How does a protein grip a surface where acidic side chains lie beside exposed hydrophobic ones? Burying the hydrophobic groups is favorable, but charges covered along with them need partners to replace the water they lose. Our target, a bacterial nucleotidyltransferase domain-containing protein, poses this problem across a site built from strands, helices and loops. The binder is a nanobody, numbered sequentially along its chain. All structures and binding effects described here are computed, not measured.

Target sequence: MKAIPLPPITDEVIHQVRDRIVEAVHPEQIWLFGSAARGKTREGSDLDLLVVMDLPEGVSHYAQAAKIHSLFRDLLVPMDIIVMPPEEFARWHSTPGHIARIATRDGVLLHG

Starting nanobody: QVQLVESGGGLVQAGGSLRLSCAASGFTFSGKWMYWYRQAPGKEREWVAAILGSSGRTRYADSVKGRFTISRDNAKNTVYLQMNSLKPEDTAVYYCNVLVFEAGSGGKDYWGQGTQVTVSA

Predicted structure:
Amino acid sequence: MKAIPLPPITDEVIHQVRDRIVEAVHPEQIWLFGSAARGKTREGSDLDLLVVMDLPEGVSHYAQAAKIHSLFRDLLVPMDIIVMPPEEFARWHSTPGHIARIATRDGVLLHG
Amino acid sequence: QVQLVESGGGLVQAGGSLRLSCAASGFTFSGKWMYWYRQAPGKEREWVAAILGSSGRTRYADSVKGRFTISRDNAKNTVYLQMNSLKPEDTAVYYCNVLVFEAGSGGKDYWGQGTQVTVSA
């Protein structure tokens, strides 16, 4: 009929994403936020994830987020991944306007 | 009702030590990330230390690293902050904090009333 729509994000997909991240990088916490956390799966929705973990030696938070994103080449799931060290999360999780607070106020804890 | 009650503050000379306690109730304590913050007069509240839930690992602000130690006793639902080698710049009200989740909503911050620590020169 039309261009093929992206599949909805289901609880099964969310749990699969959680489990792969946990196995690959052993994070302290994973937070789901954004539209997927507030509502049900919808066509075109992204997975917005905050992954709280120590950065490996010599790896920027951007590089680590890209490595985590690469775990899902076989999935057609749009994702926005933010990696944050535990001390930055602790510093900012209660600060209005900071992504750490936004993610935890509007989101749900998937792991940790 | 989630409650956090700090105690153990007081007046101490520079170089001294204090141990703060935070008694927690009204939520499932074990596994939660627990935090200490402090606020000096005329300054913003700043993070001091954290003890991470399932791993039990600890993290510290640079200004206190090596001098302060956070710990927990899950049987007593209590978090501690051992403060050694105290400096006048450590003078502040110290707060205990937890982020707790409720079904169907995001996390909610809970704070204690605070306990005053004063370090004299």

Every mutation is made in the binder, and each mutant is compared with the baseline, the best design up to that point.

What p.Trp33Ser produces, where the target is concerned, is much weaker predicted binding. In CDR1, Trp33 lies against target Glu28, Gln29, Val52 and Phe89. Serine is too small to cover that patch, which probably explains why the mutant has no reliably modelled pose.

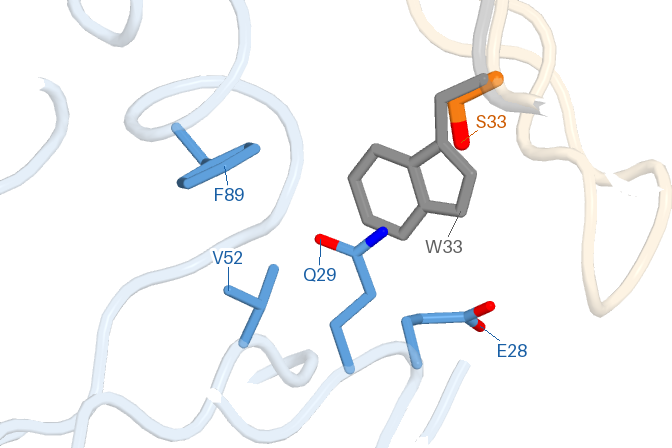
The p.Trp33Ser mutant is overlaid on the baseline pose near target Glu28, Gln29, Val52 and Phe89, with the old side chain gray, the new one orange and target residues blue. Dashes in these pictures mark polar contacts in a single prediction; the text follows the consensus of the predictions, so the two can differ.

Following p.Tyr35Asp, the complex shows severely impaired predicted binding. Tyr35, also in CDR1, rests on target Ala90 and His93. The mutant cannot be placed with confidence, but we can infer that a short carboxylate, costly to strip of water, replaces that ring badly.

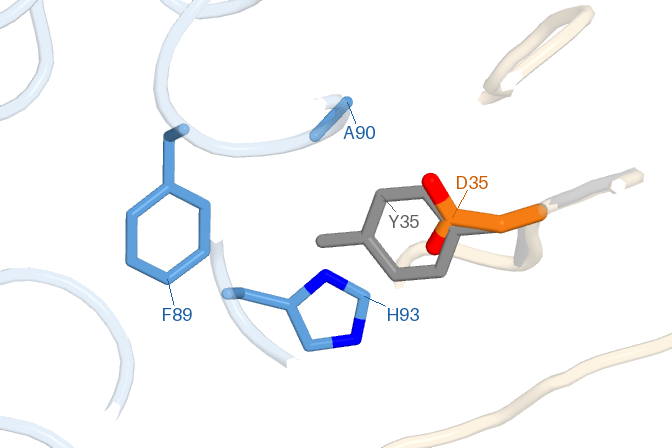
The p.Tyr35Asp mutant is overlaid on the baseline pose near target Phe89, Ala90 and His93.

Against the baseline, p.Phe101Thr is predicted to make the nanobody a better binder. Phe101 in CDR3 packs against target Trp31 and Leu109, whereas threonine only grazes them. Reduced contact does not explain the gain. This mutant becomes the baseline.

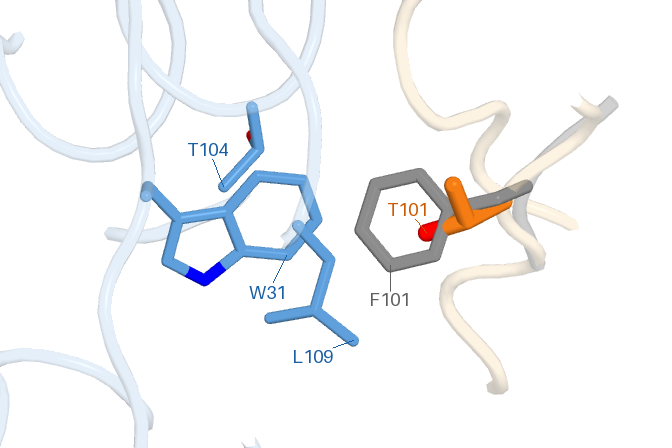
The p.Phe101Thr mutation is shown with target Trp31, Thr104 and Leu109.

With p.Gly107Asp, predicted binding is much weaker. The binder's Gly107, in CDR3, makes a backbone-to-backbone hydrogen bond with target Thr104, and the mutant yields no dependable pose. Adding a charged side chain so close to the target's backbone may disrupt that approach.

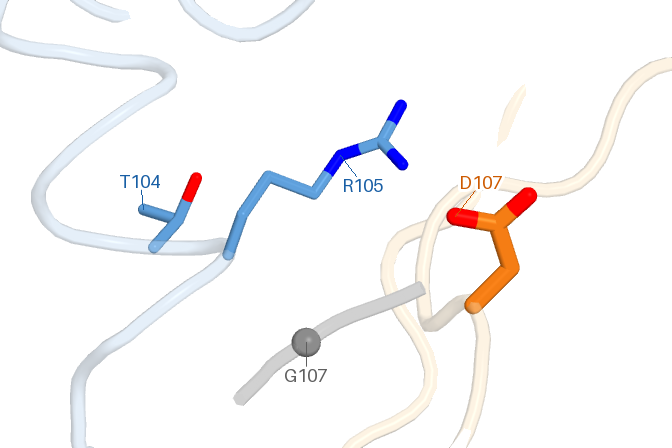
The p.Gly107Asp mutant is overlaid on the baseline pose near target Thr104 and Arg105.

Following p.Tyr35Phe, p.Ser54Arg and p.Gly107Pro together, the modelled complex shows greatly impaired binding. Phe35 keeps the contacts with target Ala90 and His93. In CDR2, where Ser54 has no steady partner, arginine hydrogen-bonds to target His111 and the backbone of Pro27, and leans on His111 and Gly112. Pro107 touches target Trp31, Thr104 and Arg105, but the backbone bond to Thr104 disappears, as does one between binder Gly106 and target Gly107. Proline lacks an amide hydrogen and restricts the backbone, making it a plausible cause, though this mutant cannot separate the three changes.

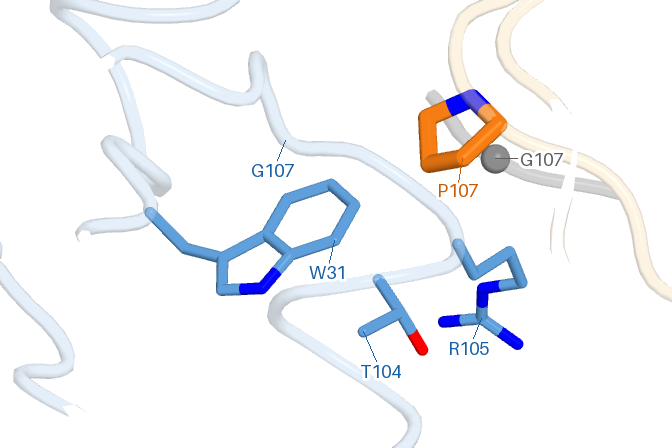
The p.Gly107Pro mutation is shown with target Trp31, Thr104, Arg105 and Gly107.

On its own, p.Tyr35Phe is predicted to give a better binder. The ring still meets target Ala90 and His93, although binder Asp109 loses a hydrogen bond to His93. Tyrosine's hydroxyl has no evident target partner, so removing it may spare the cost of burying a polar group. The previous mutant's loss therefore probably comes from its other mutations. Phe35 joins Thr101 in the baseline.

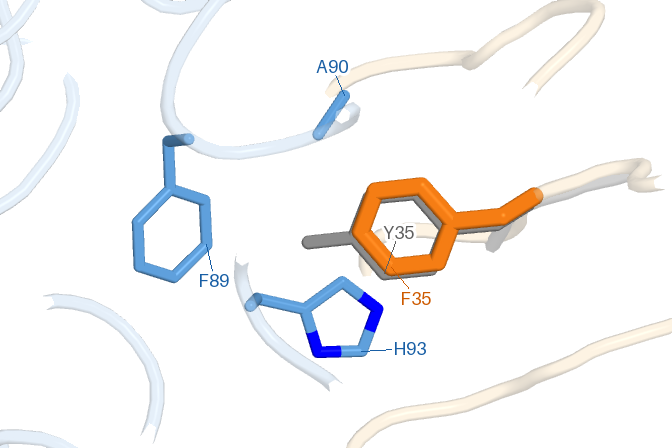
The p.Tyr35Phe mutation is shown with target Phe89, Ala90 and His93.

What p.Phe35Arg produces is far weaker predicted binding. The ring that covers target Ala90 and His93 is gone, and no trustworthy pose emerges. Since aspartate also fares badly here, the position appears to favor an uncharged ring over either charge.

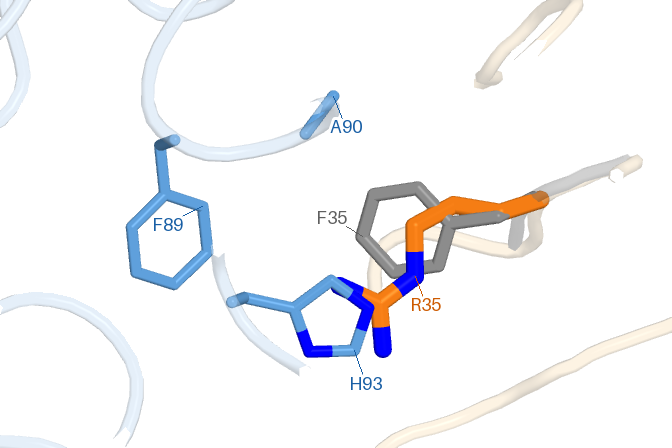
The p.Phe35Arg mutant is overlaid on the baseline pose near target Phe89, Ala90 and His93.

Following p.Arg57Asn, p.Val100Ile and p.Thr101Tyr, the complex shows improved predicted binding. In CDR2, Arg57's salt bridges with target Glu28 and Asp54 give way to a hydrogen bond from Asn57 to Glu28. Binder position 100 has no steady target contact before or after. Tyr101 spreads across target Trp31, Val108 and Leu109, where the baseline's threonine reaches only Trp31.

Elsewhere, binder Arg59 gains packing with target Pro86, binder Leu99 and Asp109 engage target His93, and the backbone bond from binder Gly106 to target Gly107 is lost. Wider hydrophobic coverage might help, but no single mutation can take the credit, and threonine has already outperformed another ring at 101. All three mutations enter the baseline.

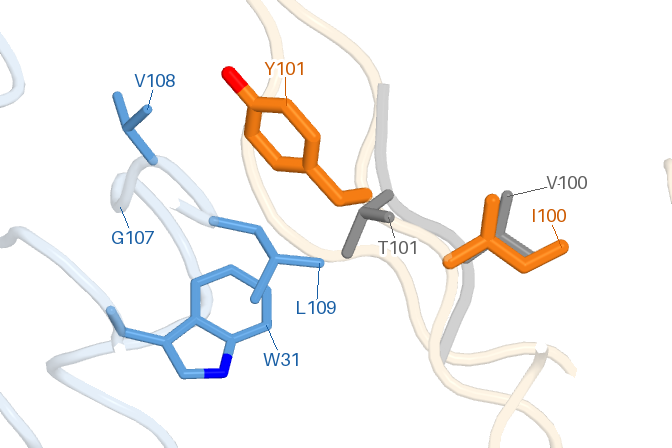
The p.Thr101Tyr and p.Val100Ile mutations are shown with target Trp31, Gly107, Val108 and Leu109.

Against this baseline, p.Gly107Gln is predicted to leave a poorer binder. Glutamine preserves the backbone bond to target Thr104 and adds packing against Thr104 and Trp31, but binder Asp109 loses its hold on target His93 and Ser94. Accommodating the longer side chain may shift the neighboring part of CDR3.

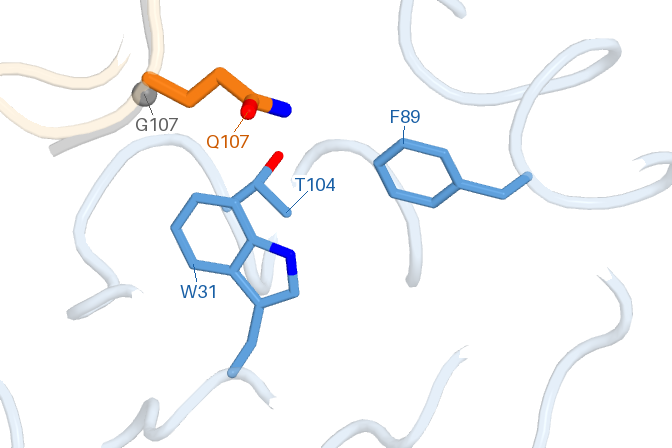
The p.Gly107Gln mutation is shown with target Trp31, Phe89 and Thr104.

The mutation p.Leu52Tyr produces much weaker predicted binding. The binder's Leu52, in CDR2, sits against target Glu28 and Pro86. Tyrosine keeps Pro86 and hydrogen-bonds to its backbone, but leaves Glu28. The larger ring probably fits this space less well, and the new bond does not compensate.

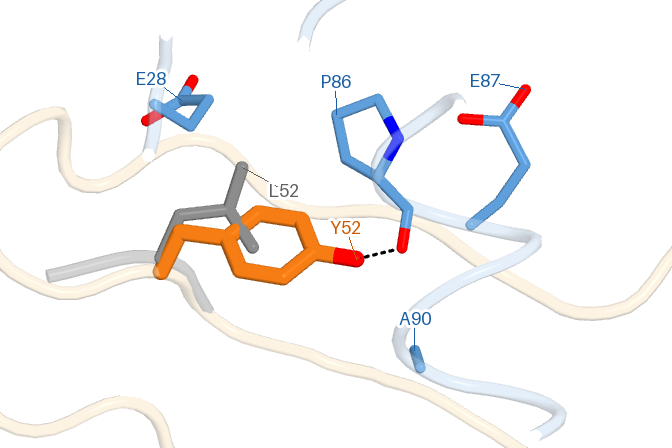
The p.Leu52Tyr mutation is shown with target Glu28, Pro86, Glu87 and Ala90.

Following p.Gly107Asn, the complex shows essentially unchanged predicted binding. Asparagine hydrogen-bonds to the backbone of target Thr104 and Gly107 and packs against Thr104 and Arg105, while the backbone-to-backbone bond moves from Thr104 to Arg105. Binder Arg59 gains a salt bridge with target Glu28, and binder Leu99 trades target Phe89 and His93 for Trp31. Gains and losses seem to cancel. A short, neutral amide is evidently tolerated better than aspartate or glutamine, but the baseline keeps glycine.

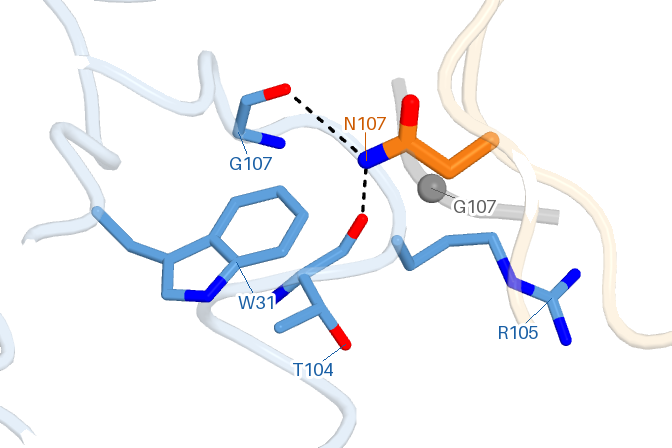
The p.Gly107Asn mutation is shown with target Trp31, Thr104, Arg105 and Gly107.

Together, p.Trp33Phe, p.Ser55Gly and p.Tyr101Phe are predicted to make a poorer binder. Phe33 retains target Glu28, Gln29 and Phe89 but no longer reaches Val52. Glycine removes the hydrogen bond from Ser55, in CDR2, to target Glu28. Phe101 covers the same residues as tyrosine, while binder Asp109 slips off target Ser94. Any of these changes could contribute.

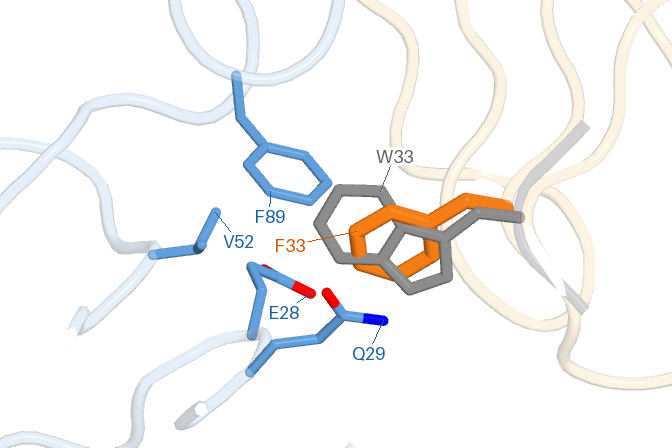
The p.Trp33Phe mutation is shown with target Glu28, Gln29, Val52 and Phe89.

What p.Leu99Tyr produces is far weaker predicted binding. Leu99 in CDR3 nestles against target Phe89, His93 and Thr104. Tyrosine keeps these, reaches Trp31 and hydrogen-bonds to Thr104. The added contacts do not explain the loss, though a rigid ring might crowd a space that suits leucine.

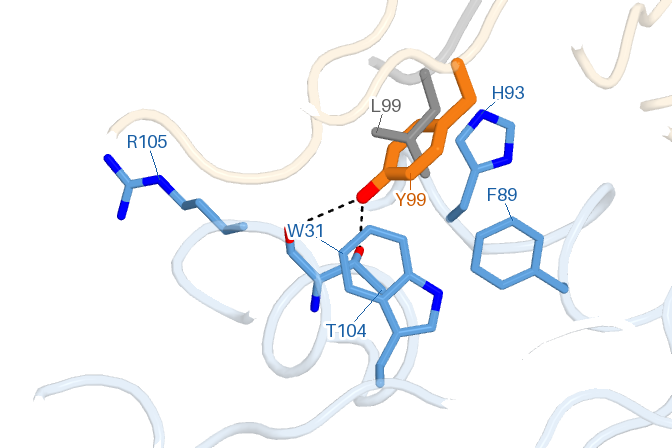
The p.Leu99Tyr mutation is shown with target Trp31, Phe89, His93, Thr104 and Arg105.

Following p.Ser55Leu, p.Arg59Gly and p.Leu99His, predicted binding is severely impaired, and no pose is reliable. The mutations remove the hydroxyl that binds target Glu28, delete the arginine that forms salt bridges with target Asp54 and Glu87, and put a polar ring in place of the leucine beside target Phe89. Each could hurt, but their shares are unknown.

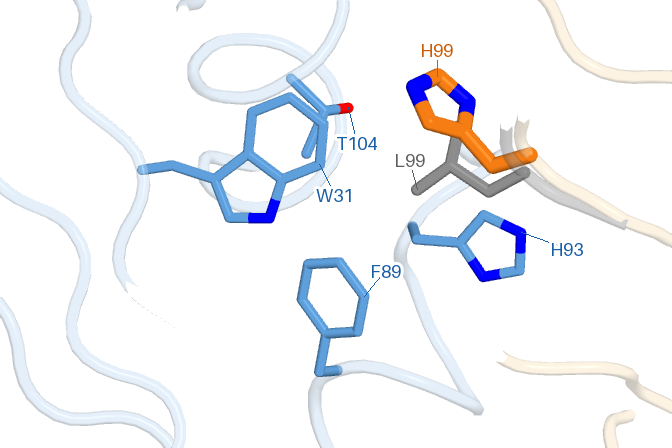
The p.Leu99His mutation is overlaid on the baseline pose near target Trp31, Phe89, His93 and Thr104.

Against the baseline, p.Trp33Tyr is predicted to leave a much poorer binder, with no convincing pose. Tyrosine is aromatic, but it has a different outline and ends in a hydroxyl. The patch formed by target Glu28, Gln29, Val52 and Phe89 seems to need tryptophan's broad double ring.

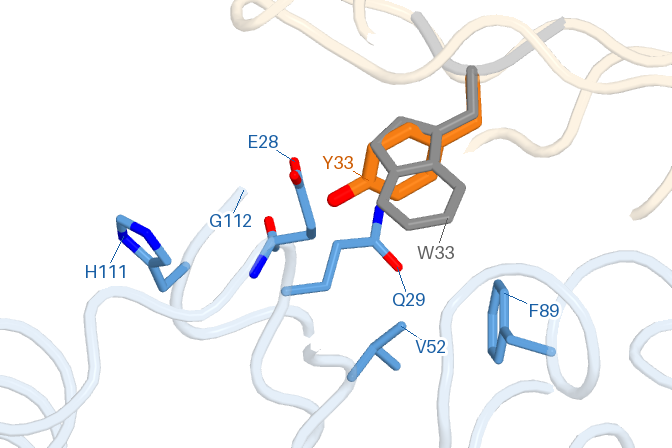
The p.Trp33Tyr mutant is overlaid on the baseline pose near target Glu28, Gln29, Val52 and Phe89.

The combination p.Ser55Thr, p.Asn97Glu and p.Tyr101Arg produces much weaker predicted binding, again without a dependable pose. Threonine adds a methyl beside the hydroxyl that binds target Glu28. Glutamate replaces the neutral CDR3 amide bonded to target His93, and arginine brings charge to the position facing target Trp31, Val108 and Leu109. The new charges are plausible causes, but neither is tested alone.

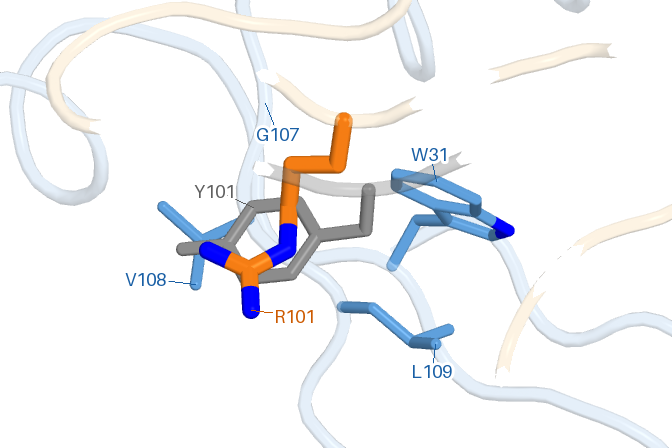
The p.Tyr101Arg mutation is overlaid on the baseline pose near target Trp31, Gly107, Val108 and Leu109.

The best design overall carries p.Tyr35Phe, p.Arg57Asn, p.Val100Ile and p.Thr101Tyr, the last replacing the original Phe101. It is predicted to bind far better than the starting nanobody, with moderate confidence in its modelled interface.

Final nanobody: QVQLVESGGGLVQAGGSLRLSCAASGFTFSGKWMFWYRQAPGKEREWVAAILGSSGNTRYADSVKGRFTISRDNAKNTVYLQMNSLKPEDTAVYYCNVLIYEAGSGGKDYWGQGTQVTVSA

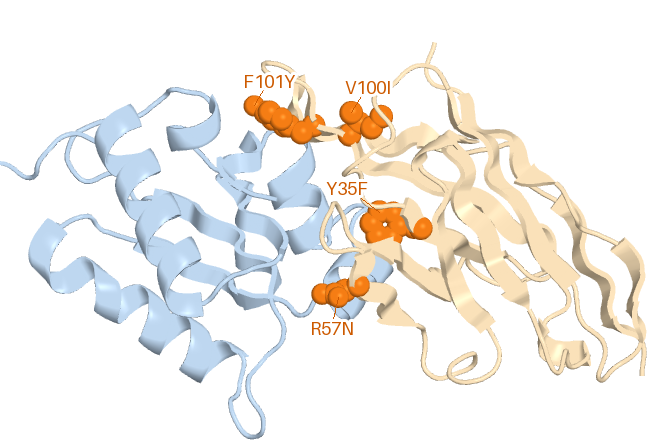
The whole final complex is shown with the target pale blue, the binder pale orange and the side chains that differ from the start as orange spheres.

What, then, does this target want? The predictions favor closely fitted hydrophobic side chains on the binder: tryptophan at 33 over target Val52 and Phe89, phenylalanine at 35 against target Ala90 and His93, and leucines at 52 and 99. Binder position 101 is less clear-cut, since threonine beats phenylalanine and tyrosine succeeds in company with other changes. Glycine at binder position 107 suits the approach to target Thr104's backbone, with asparagine a comparable alternative.

Polar partners complete the modelled interface. Binder Ser55 and Asn57 serve target Glu28, and binder Arg59 pairs with target Asp54 and Glu87. Binder Tyr37, Asn97 and Asp109 hydrogen-bond to target His93, with Asp109 also pairing with target Arg101. The binder's framework Trp47 and Trp111 add packing, though, like Tyr37 and Asp109, they are never varied.

On the binder, the predictions argue against replacing Trp33, placing a charge at 35, enlarging either leucine to tyrosine, or putting aspartate, glutamine and probably proline at 107. They favor a good fit over extra contacts, since several mutants gain hydrogen bonds and still lose predicted affinity.